Q: Glutamate recurs across the strands at this site on the putative beta-lactamase-inhibitor-like PepSY-like domain-containing protein from Cytophagales.

The target is: MKRNTASLTTLAIALSTVVFAQRLAADKVPAAIKQAFAKAYPTAKAVKWDKEGKDYEASFEQGEDELSVVFDEKGQVLETEKEIKFSELPAAVQQALKGKKVKEAAIIMKGGKTMYEAEVGGKDLMFDSEGKPIK

The starting minibinder is: SEKIRQLMRRLRKLQRKLEKIAKKLKKLEQQPAGDPEDEKKKKKEIRRLLREAKELQKRQKRTMKELEKELAQ

Backbone model:
Amino acid sequence: MKRNTASLTTLAIALSTVVFAQRLAADKVPAAIKQAFAKAYPTAKAVKWDKEGKDYEASFEQGEDELSVVFDEKGQVLETEKEIKFSELPAAVQQALKGKKVKEAAIIMKGGKTMYEAEVGGKDLMFDSEGKPIK
Amino acid sequence: SEKIRQLMRRLRKLQRKLEKIAKKLKKLEQQPAGDPEDEKKKKKEIRRLLREAKELQKRQKRTMKELEKELAQ
């Protein structure tokens, strides 16, 4: 119950529980979603499932690539993410990040839009293909 | 909130990367002893993987602190 002021220890346990409790065994993922995934990514390896609100996220490998895909309850793809190297970002995005220590980069497809994510200083920075920041 | 969702997604990504490193370390430790050159290469890769894991753990700690701040707001 979180109606009272929680200690930092209780908060840390709750945070760990939320993250841990969201990981799903494959047999807990609805069959329709597993079918949609298998159809879209027939060569996927090391598949891990997580619940994201009412949605489902698959995290997996395909060849040398690291990917994730978010499905709604009906098995429709809401978002895809692929980890990429800094050198694979558009030149304009690379220029916008020049001089920053980029820990991780990704290409994201969501709502018909392509976006680029870079982790700098523990924060996710988002850009369009022209290097313009996205909120 | 969208910020909280993003931080939780990053924690999941970091955990996945740490699990991958753990798997690679286990595989390297299970390799039979080779000649001295092979053992030197194995030691180098183990050190590299341990450095990467330490960096990922630092990122994980920072991300958890940021999440605590967001939840306190």

How should I read the comparisons?

A: Structures and binding outcomes alike are computed estimates, with nothing measured. Each step modifies the running best. Replaced residues belong to the two-helix binder, and their contact partners to the target.

Q: What does K13→R/E19→Q/R59→Y/E66→Y do?

A: K13 forms salt bridges with E81 and E117, E19 with K48, and R59 with E119; binder E66 has no steady partner. The variant scores below the start. It cannot be placed reliably, so contacts offer no explanation.

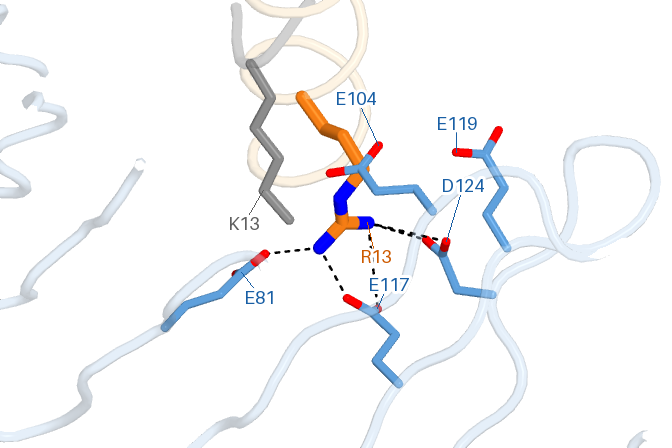
K13→R near target E81 and E117, with the old side chain gray, the new orange and target residues blue. Each close-up shows one of several predicted models, with close polar atoms joined by dashes; the description keeps to bonds found in a majority of the models.

Q: And R62→L?

A: R62, in helix 2, makes no lasting contact. This replacement is predicted to boost binding greatly and becomes the running best. L62 rests against G121 and the binder shifts: its R5 gains E79, its R9 gains E57 and S68, and its E19 loses K48. Leucine probably fits the glycine loop better, reseating helix 1.

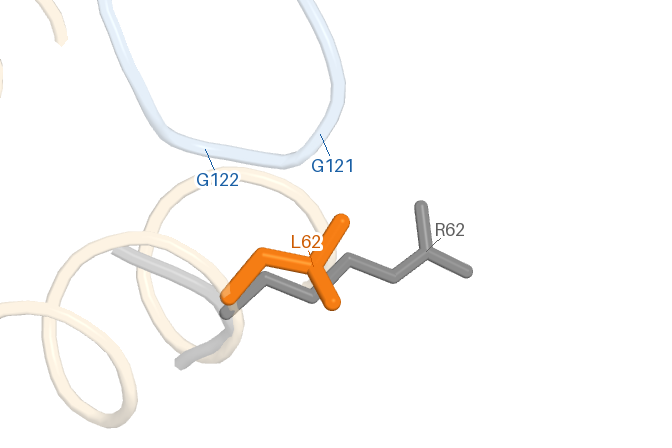
R62→L by target G121 and G122, with the old binder overlaid on the new pose.

Q: What about L50→H?

A: L50, in helix 2, touches L11. Predicted binding hardly changes, and leucine stays. Histidine loses that contact while binder Q15 gains L15, so the loss seems minor or offset.

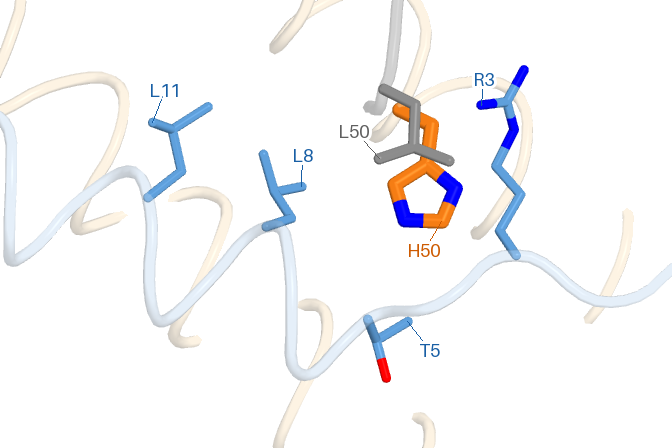
L50→H near target L8 and L11.

Q: How does R9→A fare?

A: R9, in helix 1, touches E52, bridges E57, E79 and E81, and hydrogen-bonds to S68. The variant scores far below the running best. Alanine holds none of these partners and the binder shifts, suggesting that a long, positive side chain here anchors it.

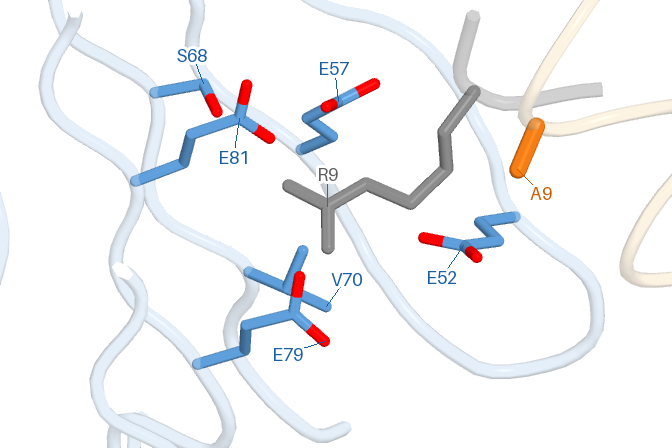
R9→A amid target E57, S68, E79 and E81.

Q: And R9→Q/R12→T/Q57→N/R59→K?

A: R9 holds its glutamate cluster, R12 bridges E52 and E57, Q57 touches L15, and R59 bridges E104 and E119. This is expected to be a much weaker binder. No dependable arrangement emerges; removing two positive charges from helix 1 may contribute.

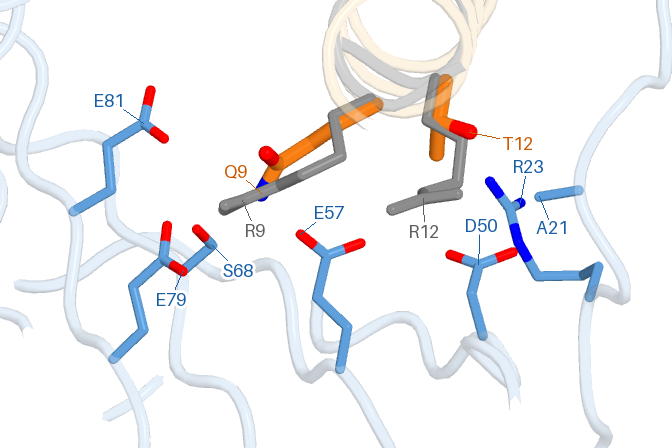
R9→Q/R12→T overlaid on the earlier pose, near target D50, E57, E79 and E81.

Q: What follows from R9→K/R16→I/E55→D/E66→N?

A: Besides R9's network, R16 contacts A46, S59, F60 and target E66, E55 bridges K103, and binder E66 touches K123. The combination scores above the running best and is carried forward.

K9 retains the three salt bridges and S68, I16 lies against K48, and D55 keeps K103. N66 adds hydrogen bonds to the G121 and G122 backbone, while binder T63 loses G122. Removing a negative charge near an acidic surface may help, but no replacement can be credited alone.

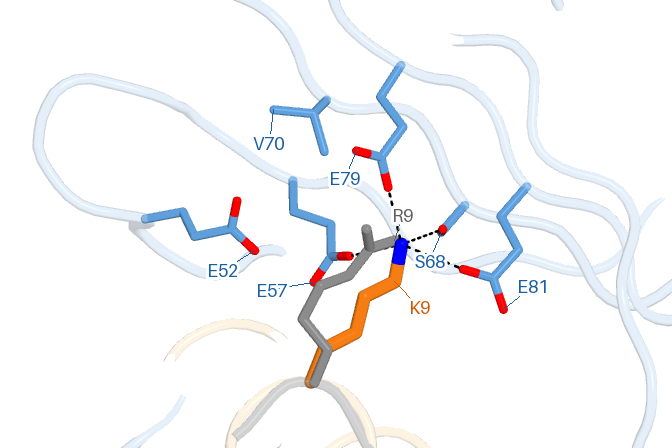
R9→K amid target E57, S68, E79 and E81.

Q: What about Q6→R/K9→R/R10→L/N66→H?

A: Q6 grazes D124 and M126, K9 holds its cluster, R10 bridges E104, E117, E119 and D124, and N66 bonds to the glycine loop. This step is predicted to diminish binding. R9 keeps lysine's partners and H66 still bonds to G121, but L10 forms no salt bridges and R6 approaches positive K110. Lost attraction and added repulsion are plausible causes.

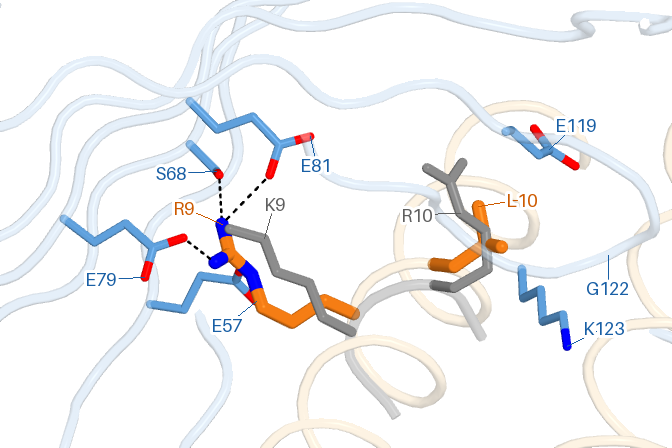
K9→R/R10→L near target E57, E79, E81 and E119.

Q: And E29→K?

A: E29, late in helix 1, hydrogen-bonds to T9. The variant scores level with the running best and is not kept. K29 has no steady partner, and the binder shifts, its R12 reaching V19 and Q22. The T9 bond appears dispensable.

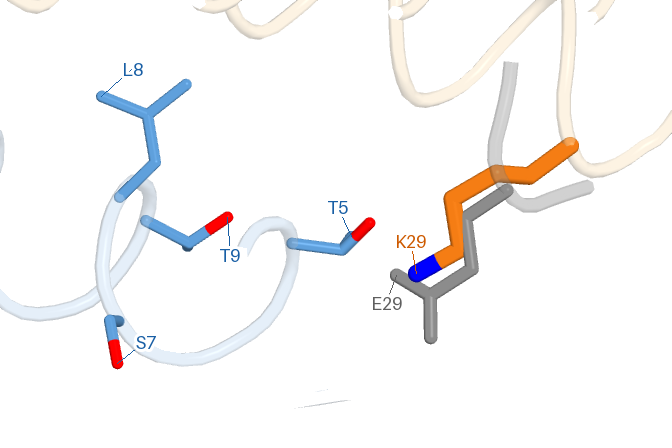
E29→K near target L8 and T9.

Q: How does Q6→S/R10→K/K13→R/L62→R compare?

A: Q6 brushes D124 and M126, R10 holds its acidic partners, K13 bridges E81, E104 and E117, and L62 covers G121 and G122. A far weaker binder is expected. S6 grazes E117 and R13 keeps lysine's bridges, but K10 retains only E119 and D124, and R62 scarcely reaches G122. Undoing the earlier leucine gain probably contributes.

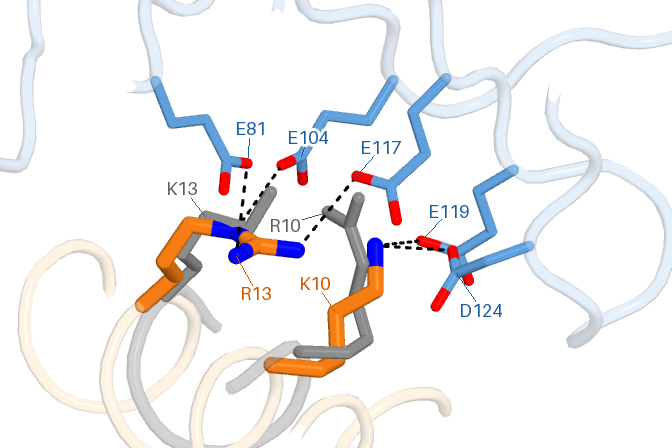
R10→K/K13→R near target E81, E104, E117, E119 and D124.

Q: What does K17→H/I21→V/A22→Y/N66→Y do?

A: K17 bridges target E66, E83 and E104, I21 has no steady partner, A22 touches A12, and N66 bonds to the loop. Predicted binding is similar, so the running best stands. H17 hydrogen-bonds to E83 and E104, V21 stays unengaged, Y22 adds L8 and L11, and Y66 rests on G122 and K123. Extra packing may balance the lost polar contacts.

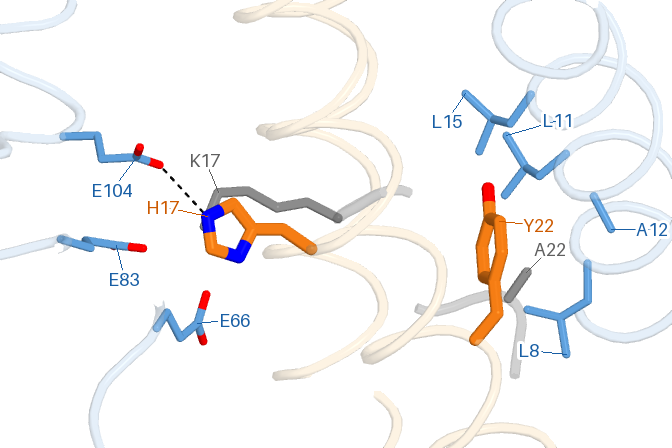
K17→H/A22→Y near target L8, L11, A12, E83 and E104.

Q: And K9→P/K13→H/K17→R/R59→H?

A: All four original residues form salt bridges with target glutamates. The variant scores far below the running best. Its placement is uncertain, but proline could disrupt helix 1, and mostly neutral histidines would supply less attraction.

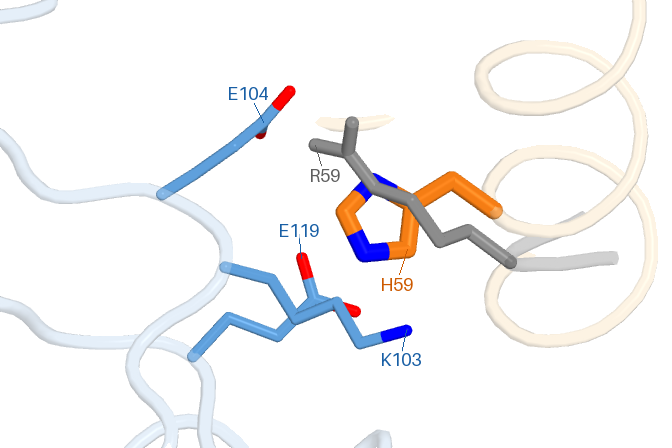
R59→H near target K103, E104 and E119.

Q: What about Q6→I/I21→V/E29→K/Q60→F?

A: Q6 grazes D124 and M126, I21 lacks a partner, E29 bonds to T9, and Q60 touches V19. Expected binding is essentially unchanged, and nothing is kept. I6 meets D124 and F60 meets F20, while V21 and K29 make no lasting contact. These positions seem tolerant.

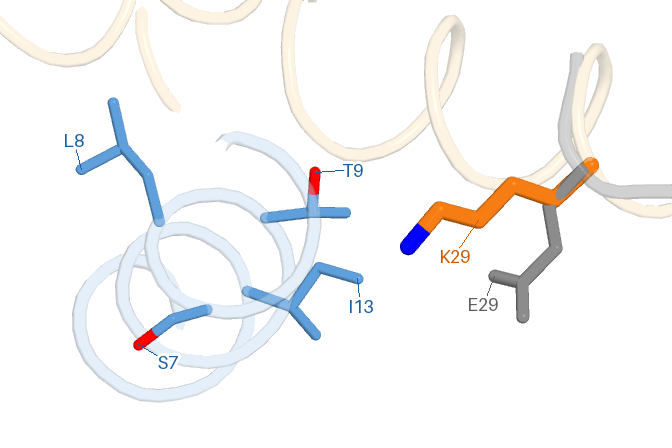
E29→K near target S7, L8, T9 and I13.

Q: How does Q15→Y/L25→I/R59→E/N66→H fare?

A: Q15 bonds to the S16 backbone, L25 brushes L15, R59 bridges E104 and E119, and N66 holds the loop. The step is predicted to diminish binding sharply. There is no trustworthy placement, though glutamate at 59 could repel arginine's former partners.

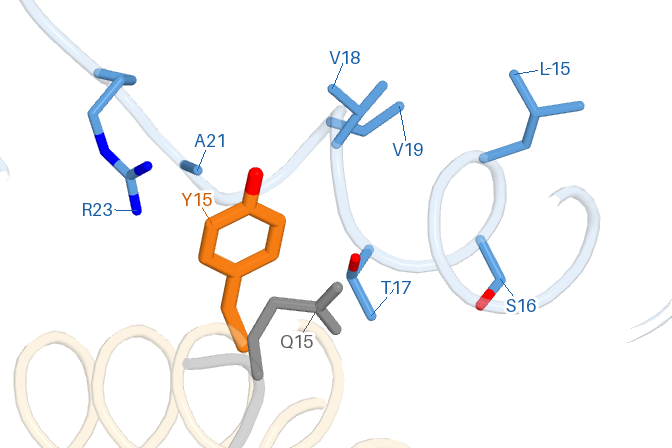
Q15→Y near target L15, S16 and V19.

Q: And N66→W?

A: N66, in helix 2, bonds to G121 and G122 and touches K123. The variant scores about the same, so asparagine stays. W66 keeps the G121 bond and lies against G122 and K123, suggesting room for bulk.

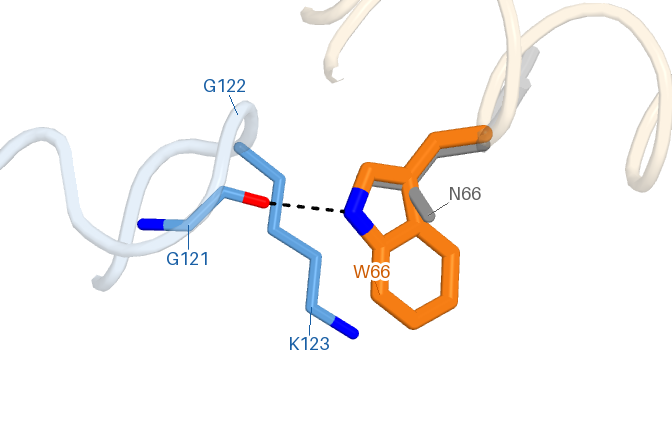
N66→W beside target G121, G122 and K123.

Q: What comes of R5→M/E29→D/R59→Y/L62→F?

A: R5 bridges E52 and E79, E29 bonds to T9, R59 bridges E104 and E119, and L62 covers the glycines. This is expected to be a much weaker binder. Its contacts cannot be assigned reliably; losing two arginines is one possible cause.

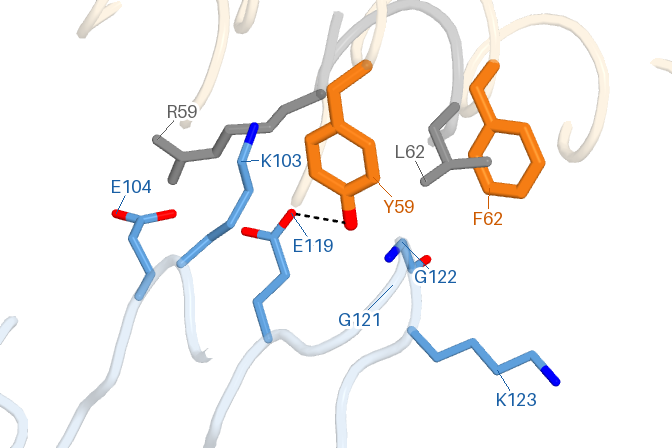
R59→Y/L62→F near target E104, E119, G121 and G122.

Q: What does N66→H do alone?

A: N66 bonds to both loop glycines. Predicted binding holds steady, leaving the running best in place. H66 keeps the G121 bond, and binder T63 takes up G122, perhaps compensating. The earlier declines involving H66 therefore probably arise from the accompanying replacements.

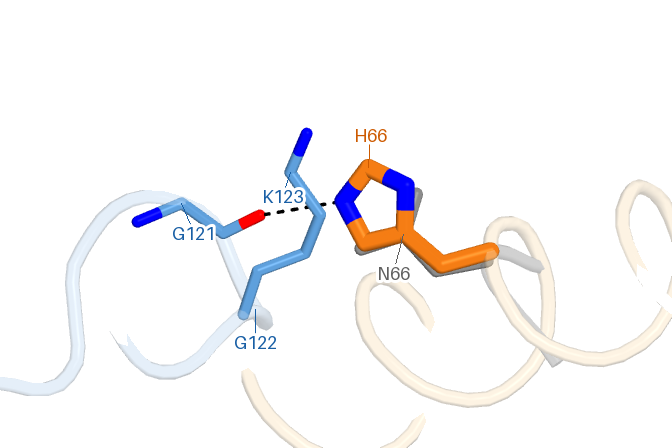
N66→H beside target G121, G122 and K123.

Q: And R10→L/A33→V/D35→S/N66→F?

A: R10 bridges its acidic partners and N66 bonds to the glycines; A33 and D35, in the binder's loop, have no steady contacts. The variant scores below the running best. L10 touches E119, K123 and D124 without salt bridges, F66 rests on G122 and K123, and V33 and S35 remain unengaged. Since position 66 tolerates other rings, losing R10 is the likeliest cause.

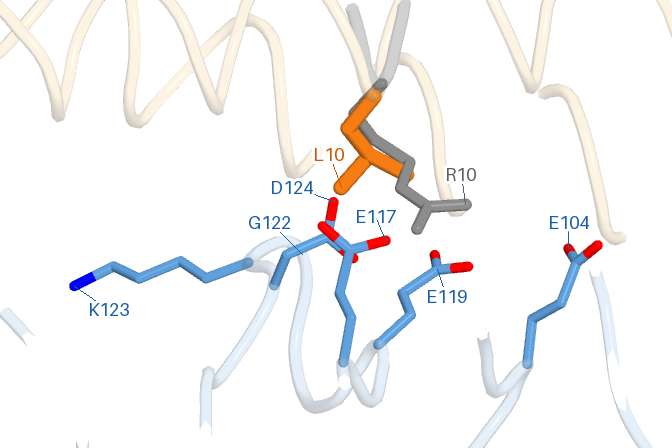
R10→L near target E104, E117, E119 and D124.

Q: What about E2→D/I16→T/E29→Q/R59→F?

A: E2 grazes K110, I16 touches K48, E29 bonds to T9, and R59 lies along K103 while bridging E104 and E119. This step is predicted to diminish binding greatly. D2 has no steady partner, T16 adds a bond to R23, Q29 touches L8, and F59 keeps only K103. The lost salt bridges may explain it, though position 59 is never changed alone.

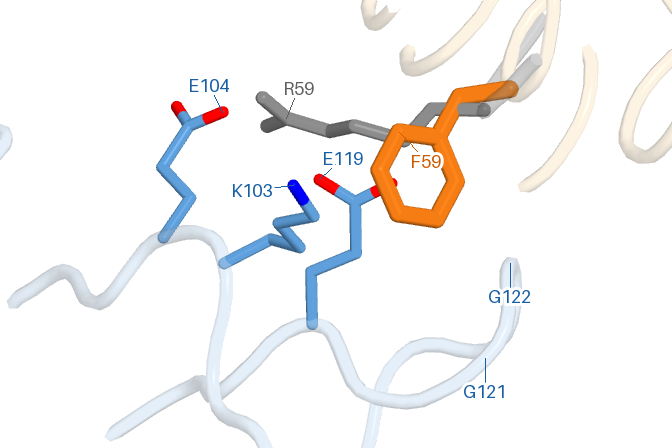
R59→F near target K103, E104 and E119.

Q: Which design is best overall?

A: The one carrying R9→K/R16→I/E55→D/R62→L/E66→N, which scores far above the start and has a confidently predicted interface: SEKIRQLMKRLRKLQIKLEKIAKKLKKLEQQPAGDPEDEKKKKKEIRRLLREAKDLQKRQKLTMKNLEKELAQ

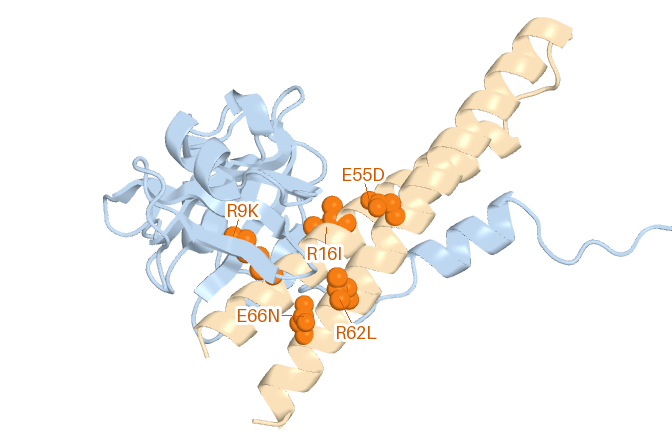
The final complex, with the target pale blue, the binder pale orange and changed side chains as orange spheres.

Q: What does this target want from a binder?

A: The predictions favor a positive face against its acidic strands: binder R5, K9, R10, R12, K13, K17 and K20, supported by R59. Position 9 has the clearest evidence, with lysine or arginine reaching the glutamate cluster; the case for arginine at 10 and 59 rests on combined replacements. At the target's glycine loop, they favor leucine at binder position 62, while 66 accepts asparagine, histidine or tryptophan. Binder positions 29 and 50 look more forgiving. They argue against stripping charge from 9, 10 or 59, restoring arginine at 62 and, more tentatively, putting proline in helix 1.